# Side-chain changes in a minibinder against an Actinomycetes carrier domain-containing protein

The target was a carrier domain-containing protein from Actinomycetes, possibly a single domain of it.

Target sequence: MTTNDVLRALTPLISAHARHLPATASSALTADTRLEQDLRMDSMAIVHVLEDIEDTFGFAIPDERLAGVYTVGDLVDIVRSTSEAPERVA

Starting binder sequence: SPYKRMQIIFLSYVEDQRPGYATLAEMRADTKGYWEAVKDTDNEEAKNILLYMISYLEDRMEEAANN

Co-folded model of the target and the binder:
Amino acid sequence: MTTNDVLRALTPLISAHARHLPATASSALTADTRLEQDLRMDSMAIVHVLEDIEDTFGFAIPDERLAGVYTVGDLVDIVRSTSEAPERVA
Amino acid sequence: SPYKRMQIIFLSYVEDQRPGYATLAEMRADTKGYWEAVKDTDNEEAKNILLYMISYLEDRMEEAANN
């Protein structure tokens, strides 16, 4: 999947847990969208998004990937690297 | 555990965001949410992690208020 494909798949998952969303209809999440500052998501909300990602894509995200998660793009990177792991993420 | 994940993410935000740490308003909002979670959870490990995060943010908010 491309970065944009993953971004589109994650948008509804992230939006479900955001406390503040960009203006409706005309604004989409971008890789640069900040999870806390722009969407007002705290650590609990981010963990819930990660759980939804795991359920949606059928893999487990290693805890060591969670440091440095600041933007939507960081979540996209986790999905791409985890779903494309050589070990069949099982 | 989900609570260990919360702690890892929290520390990343605090450590990497210094000195660009979240605003006072954001720290207050996060602390409020963490207190609500403490009231809603029966898990002692979860409470301890939440209380640690609350204590850290309260210290930072106190420092900001006192200059």
């Amino acid at each position: 999947m491309t970065t944009n494909d993953v971004l589109r798949a994650l948008t509804p998952l992230i939006s479900a847990h955001a406390r503040h969303l960009p203006a409706t209809a005309s604004s989409a999440l971008t890789a640069d969208t900040r999870l806390e500052q722009d969407l007002r998501m705290d650590s609990m909300a981010i963990v819930h998004v990660l759980e939804d990602i795991e359920d949606t894509f059928g893999f487990a995200i290693p805890d060591e990937r969670l440091a440095g998660v600041y933007t939507v793009g960081d979540l996209v990177d986790i999905v791409r690297s985890t779903s494309e792991a050589p070990e069949r993420v099982a | 555990s989900p609570y260990k994940r919360m702690q890892i993410i929290f520390l990343s935000y605090v450590e990497d965001q210094r000195p660009g740490y979240a605003t006072l308003a954001e720290m207050r909002a996060d602390t409020k949410g963490y207190w609500e979670a403490v009231k809603d959870t029966d898990n002692e490990e979860a409470k301890n992690i939440l209380l640690y995060m609350i204590s850290y943010l309260e210290d930072r908010m106190e420092e900001a208020a006192n200059n």

Every structure and binding outcome described here was predicted by computation, and none was measured.

## Phenylalanine 10 to tyrosine and leucine 50 to glutamate

Binder Phe10, in helix 1, only grazed target Ser43, while Leu50, in the binder's helix 3, had no consistent target contact. Together, the changes were predicted to impair binding, and the starting design remained the incumbent. The variant could not be placed reliably on the target, so contacts did not reveal which change was responsible.

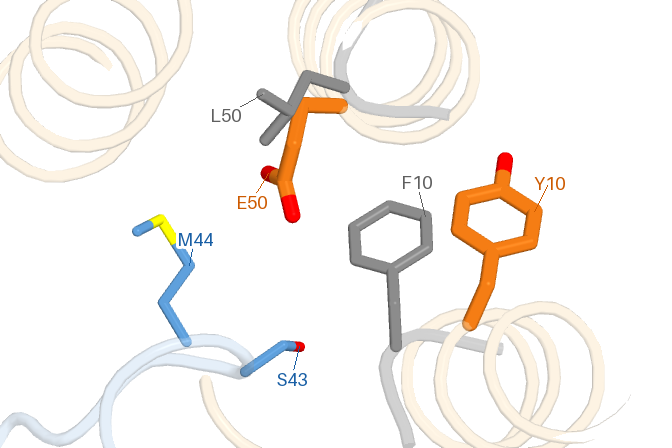
Phenylalanine 10 to tyrosine and leucine 50 to glutamate, overlaid on the earlier pose, with old side chains gray, new ones orange, and target Ser43 and Met44 blue. Here and below, any dashes link polar atoms that lie close in one sampled model; a bond that most other predictions lack is treated as absent in the text.

## Phenylalanine 10 to tyrosine and serine 12 to asparagine

The same change at binder Phe10 was paired with one at Ser12, also in helix 1, which lay against target Ala67 and hydrogen-bonded to the Gly68 backbone. This design was predicted to be damaging and was dropped. Again no reliable pose emerged. The shared tyrosine was a suspect, but was never tested alone.

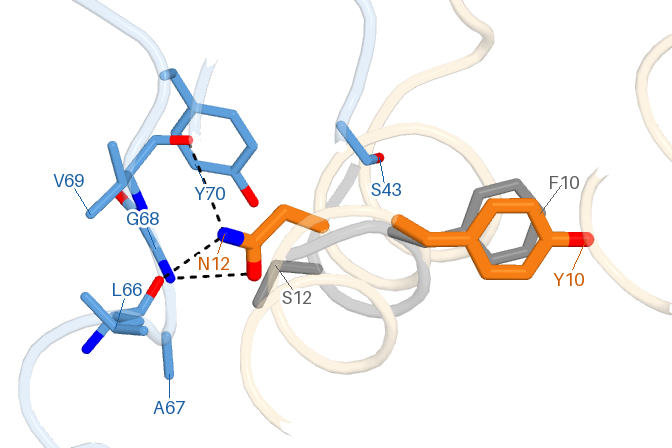
Serine 12 to asparagine and phenylalanine 10 to tyrosine, with target Ser43 and Leu66 through Tyr70.

## Phenylalanine 10 to glutamine

Here only binder Phe10, with its glancing contact to target Ser43, was replaced. Glutamine was predicted to be tolerated, leaving the incumbent in place. It hydrogen-bonded to Ser43, while binder Tyr3 reached target Met44 and binder Glu26 gained a backbone hydrogen bond with target Arg19. The ring was apparently dispensable.

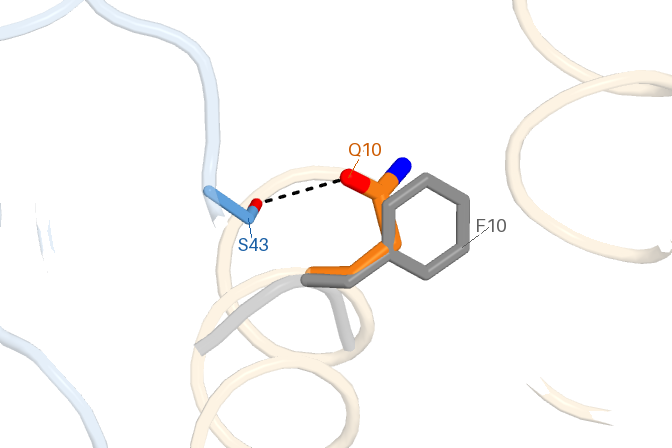
Phenylalanine 10 to glutamine, beside target Ser43.

## Methionine 6 to threonine and glutamine 17 to tyrosine

In helix 1, binder Met6 rested on target Ser43 and Met44, and binder Gln17 had no regular partner. The pair of changes was predicted to be neutral and was not kept. Thr6 retained both contacts, Tyr17 lay against target Gln37 and Tyr70 and hydrogen-bonded to the former, and binder Phe10 gained a backbone hydrogen bond with Ser43. Opposing effects could have cancelled.

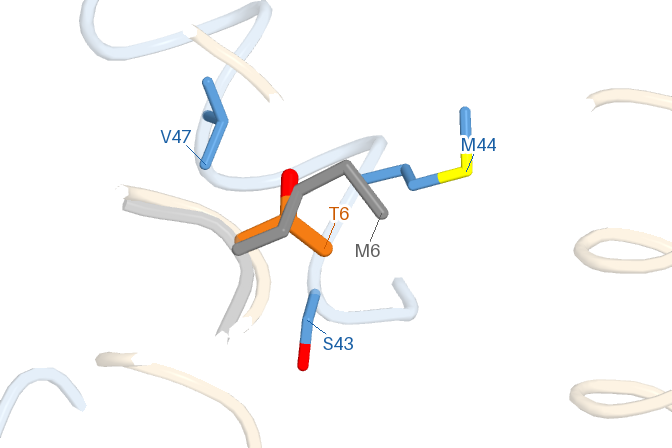
Methionine 6 to threonine, with target Ser43, Met44 and Val47.

## Aspartate 16 to arginine

Binder Asp16, in helix 1, hydrogen-bonded to target Tyr70. Reversing its charge was predicted to be tolerated, and the incumbent stood. Arg16 both bonded to Tyr70 and leaned against it, suggesting that the sign of the charge mattered little here.

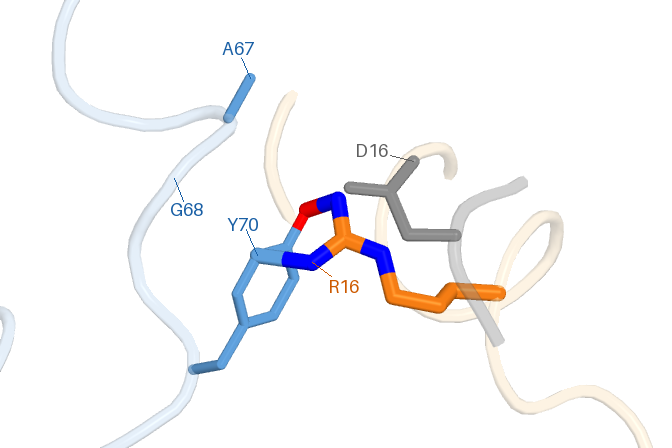
Aspartate 16 to arginine, with target Ala67, Gly68 and Tyr70.

## Tyrosine 13 to phenylalanine and alanine 25 to leucine

Binder Tyr13, in helix 1, touched target Glu36, Ile46 and Tyr70 and hydrogen-bonded to the Val69 backbone. Binder Ala25, in helix 2, made no lasting target contact. The design was predicted to improve binding greatly and became the incumbent, carrying both changes forward.

Phe13 sat against target Glu36, Gln37 and Tyr70, while Leu25 still had no steady partner. Binder Tyr3 also gained contact with target Met44, and binder Gln17 with Tyr70. Burying a hydroxyl costs it its bonds to water, so removing it may have let the ring settle more favorably. Alternatively, leucine may have steadied the binder's fold; the two changes were not tested separately.

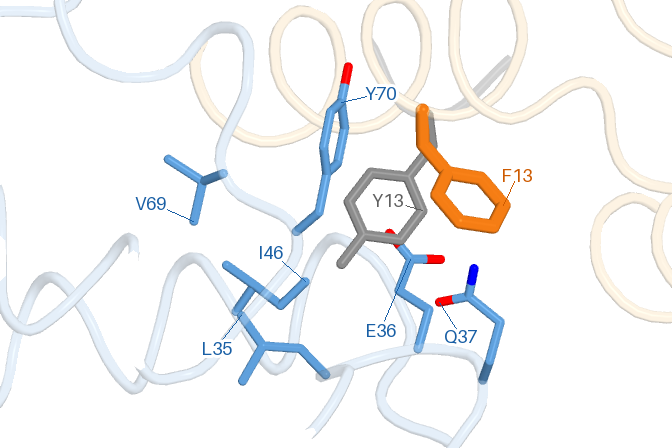
Tyrosine 13 to phenylalanine, among target Glu36, Gln37, Ile46, Val69 and Tyr70.

## Isoleucine 8 to leucine

From helix 1 of the new incumbent, Ile8 touched target Asp63 and Leu66. Predicted binding was essentially unchanged with leucine, which was not adopted. It met the same residues, so the branching of this nonpolar side chain seemed unimportant.

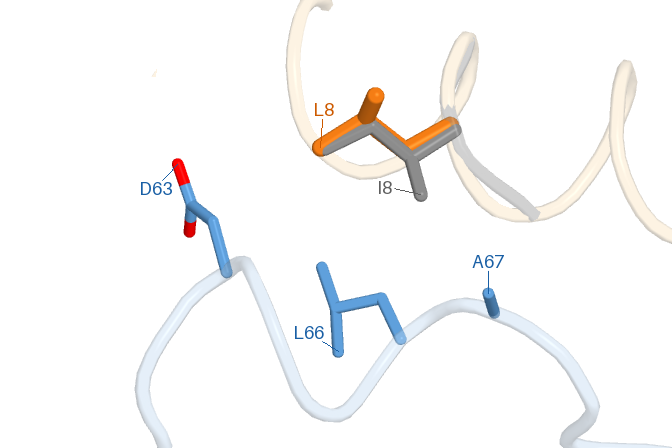
Isoleucine 8 to leucine, with target Asp63, Leu66 and Ala67.

## Arginine 5 to isoleucine and tyrosine 34 to aspartate

Binder Arg5, in helix 1, formed salt bridges with target Glu54 and Asp63, hydrogen-bonded to the Ile61 backbone, and lay against Val47 and Leu66. Binder Tyr34, in helix 2, touched target Asp42 and Met44 and hydrogen-bonded to Asp42.

Replacing both was predicted to be severely damaging, and the design was discarded. No dependable pose was found. Isoleucine could not supply arginine's polar bonds, and aspartate might have repelled Asp42, so either or both could have been responsible.

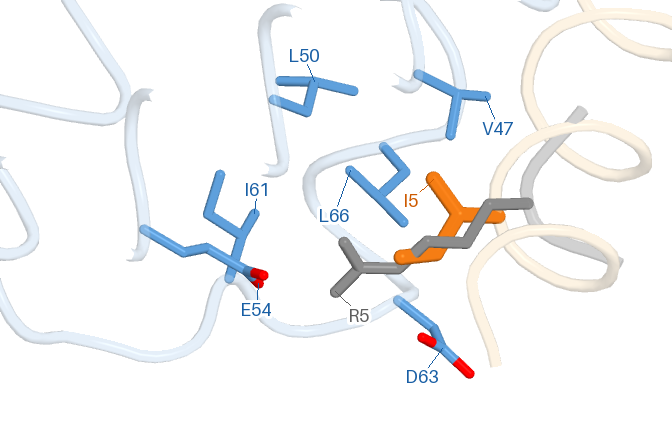
Arginine 5 to isoleucine, with target Val47, Glu54, Ile61, Asp63 and Leu66.

## Glutamine 17 to leucine

The incumbent's Gln17 hydrogen-bonded to target Gln37 and rested on Tyr70. Leucine was predicted to be tolerated but was not retained. It kept only the Tyr70 contact, suggesting that the hydrogen bond contributed little, or that nonpolar contact made up for it.

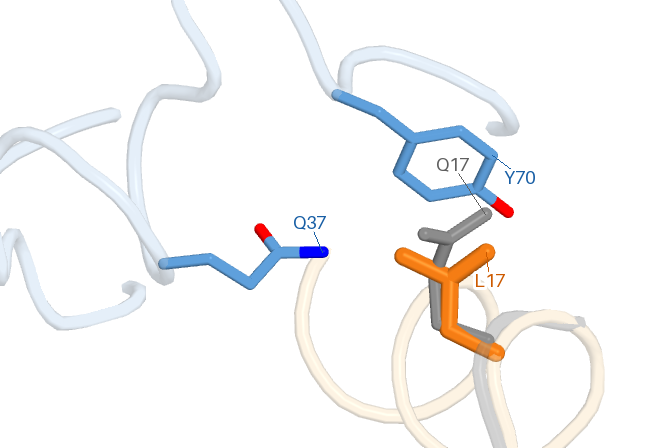
Glutamine 17 to leucine, with target Gln37 and Tyr70.

## Threonine 23 to methionine

Binder Thr23, in helix 2, did not consistently reach the target. Methionine was predicted to be advantageous, and this design became the incumbent. Met23 lay against target Glu36 and Gln37, loop residues that binder Phe13 also touched. Even polar side chains have nonpolar stems, and the longer, flexible methionine probably helped by covering them.

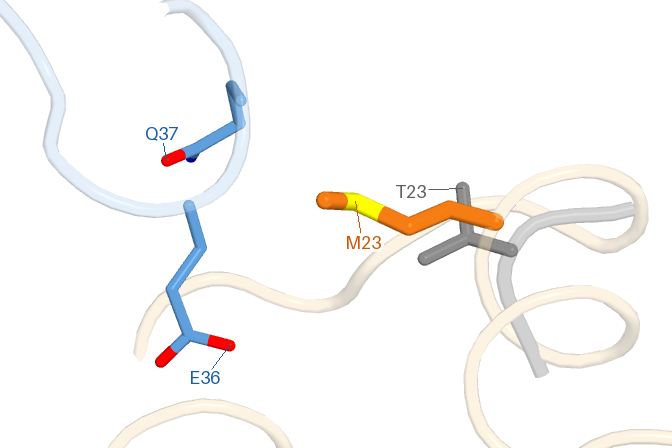
Threonine 23 to methionine, with target Glu36 and Gln37.

## Phenylalanine 13 to leucine

Binder Phe13 contacted target Glu36, Gln37 and Tyr70. Leucine was predicted to impair binding sharply, so phenylalanine stayed. Leu13 kept Glu36 and Tyr70 but lost Gln37, although binder Asp30 gained contact with target Asp42. A smaller, branched side chain probably could not fill this site as a flat ring did.

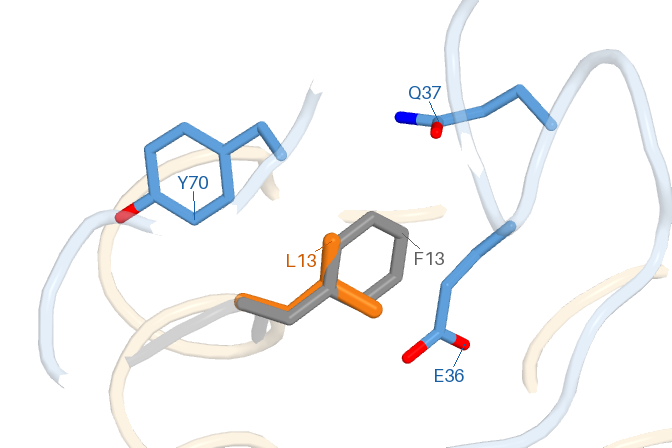
Phenylalanine 13 to leucine, among target Glu36, Gln37 and Tyr70.

## Aspartate 16 to asparagine

Binder Asp16 both touched and hydrogen-bonded to target Tyr70. Removing its charge made little predicted difference, and the incumbent was kept. Asn16 preserved the hydrogen bond, as arginine had, again implying that a negative charge was unnecessary.

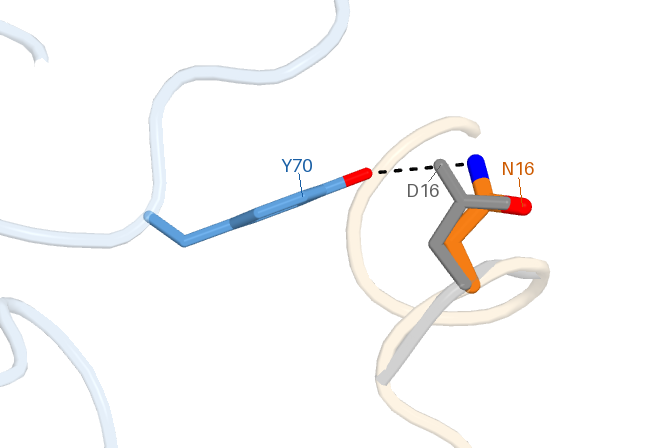
Aspartate 16 to asparagine, beside target Tyr70.

## Serine 12 to isoleucine

In the incumbent, Ser12 sat against target Ala67 and hydrogen-bonded to the Gly68 backbone and to Tyr70. Isoleucine was predicted to be highly damaging and was rejected. It touched Ala67 and Tyr70 but made none of those bonds. This target loop apparently suited a small hydroxyl-bearing residue able to approach its backbone closely.

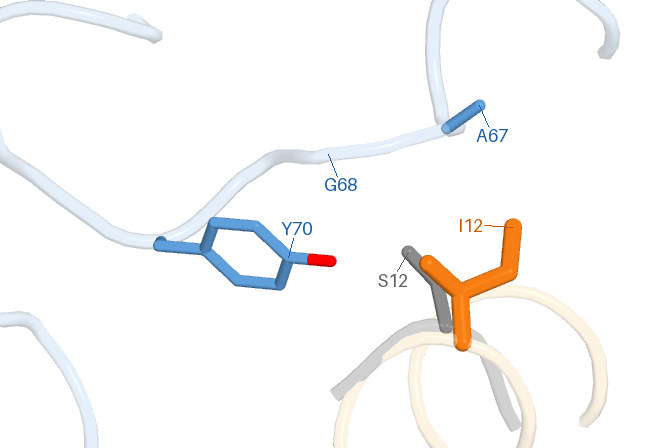
Serine 12 to isoleucine, with target Ala67, Gly68 and Tyr70.

## Serine 12 to tryptophan and tyrosine 34 to glutamate

Binder Ser12 hydrogen-bonded to target Gly68 and Tyr70, while binder Tyr34 engaged target Asp42 and Met44. The combination was predicted to impair binding greatly and was set aside.

Trp12 spread across target Ala67 through Tyr70 without hydrogen bonds, and Glu34 kept Met44 but traded Asp42 for a hydrogen bond to target His48. The binder shifted: its Pro2 and Tyr3 left target Met44 and its Arg5 left target Val47, while its Met6 and Ile9 gained nonpolar contacts. Tryptophan's bulk or glutamate's charge near Asp42 may have displaced it.

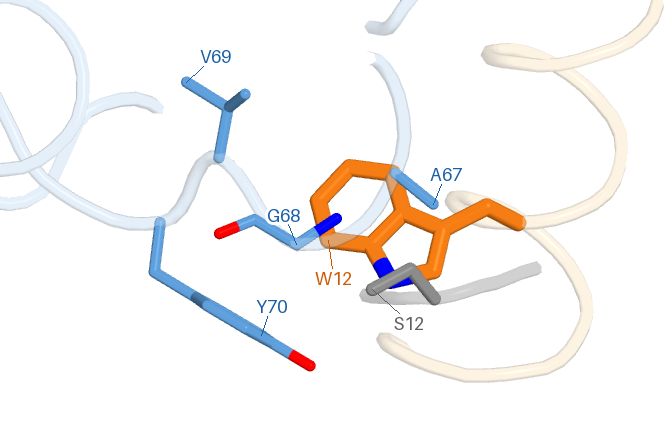
Serine 12 to tryptophan, with target Ala67, Gly68, Val69 and Tyr70.

## Methionine 6 to arginine

Binder Met6 lay on Ser43 and Met44 in a target helix. With arginine, predicted binding was badly impaired, and methionine stayed. Arg6 kept both contacts and added target Val47, but binder Pro2 and Tyr3 lost Met44, and binder Arg5 lost Val47. Since threonine had been tolerated in an earlier pair, the likely problem was a long, charged side chain crowding a largely nonpolar patch.

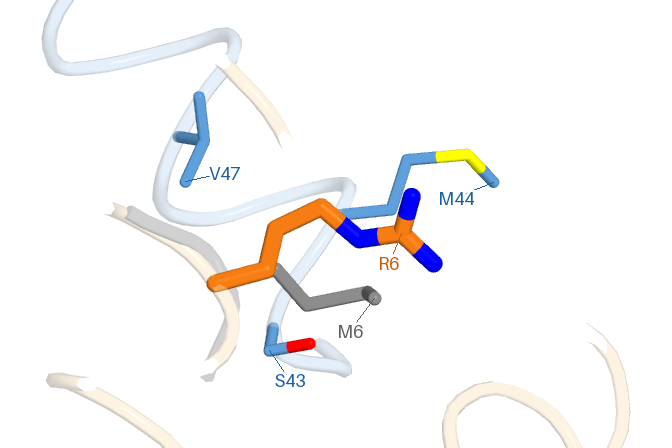
Methionine 6 to arginine, with target Ser43, Met44 and Val47.

## Glutamate 26 to glutamine

Binder Glu26, in helix 2, formed a salt bridge with target Arg40. The change was predicted to be tolerated, without displacing the incumbent. Gln26 hydrogen-bonded to the same arginine, which seemed an adequate substitute for the charge pair.

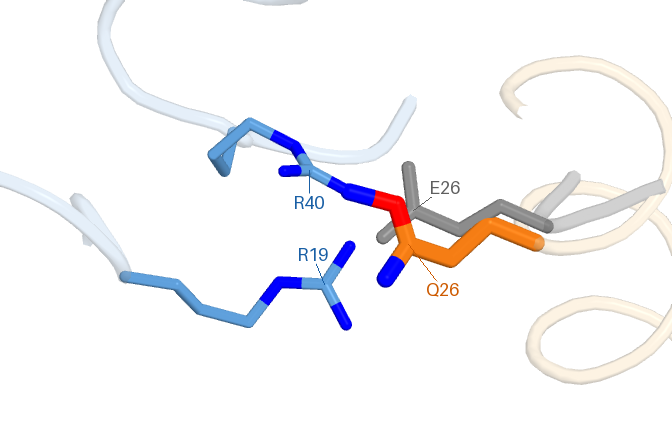
Glutamate 26 to glutamine, with target Arg19 and Arg40.

## The resulting design and what the target wants

The best design overall was: SPYKRMQIIFLSFVEDQRPGYAMLLEMRADTKGYWEAVKDTDNEEAKNILLYMISYLEDRMEEAANN

It carried tyrosine 13 to phenylalanine, alanine 25 to leucine and threonine 23 to methionine. Together these were predicted to improve binding greatly over the start, with a confidently modelled interface.

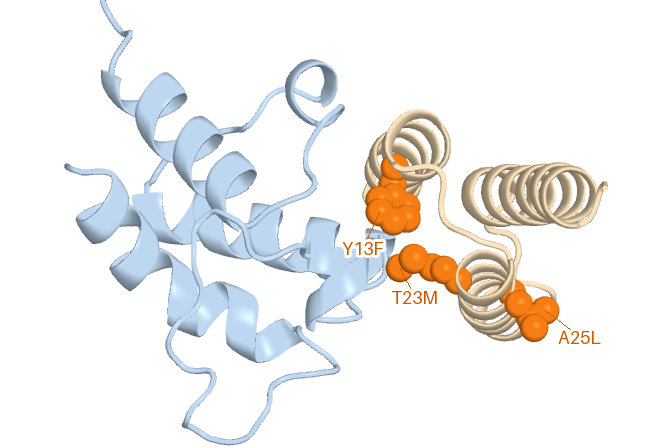
The final complex, with the target pale blue, the binder pale orange and side chains that differ from the start as orange spheres.

The predictions favored an interface built around binder helix 1. Position 13 did best with phenylalanine against target Glu36, Gln37 and Tyr70, though its gain over tyrosine came together with binder Leu25. Position 12 favored a small serine bonding to the target loop at Gly68 and Tyr70, and position 6 an uncharged side chain beside target Met44. From helix 2, methionine at position 23 usefully extended the contact with target Glu36 and Gln37.

Binder Arg5, bridging target Glu54 and Asp63, and binder Tyr34, beside target Asp42, also looked worth keeping, although they were only changed in pairs. Binder positions 8, 16, 17 and 26 were more forgiving, accepting replacements that kept a target partner, and position 10 accepted glutamine.

The predictions argued against bulk at position 12, leucine at 13 and arginine at 6, and less conclusively against acidic residues at 34 and tyrosine at 10.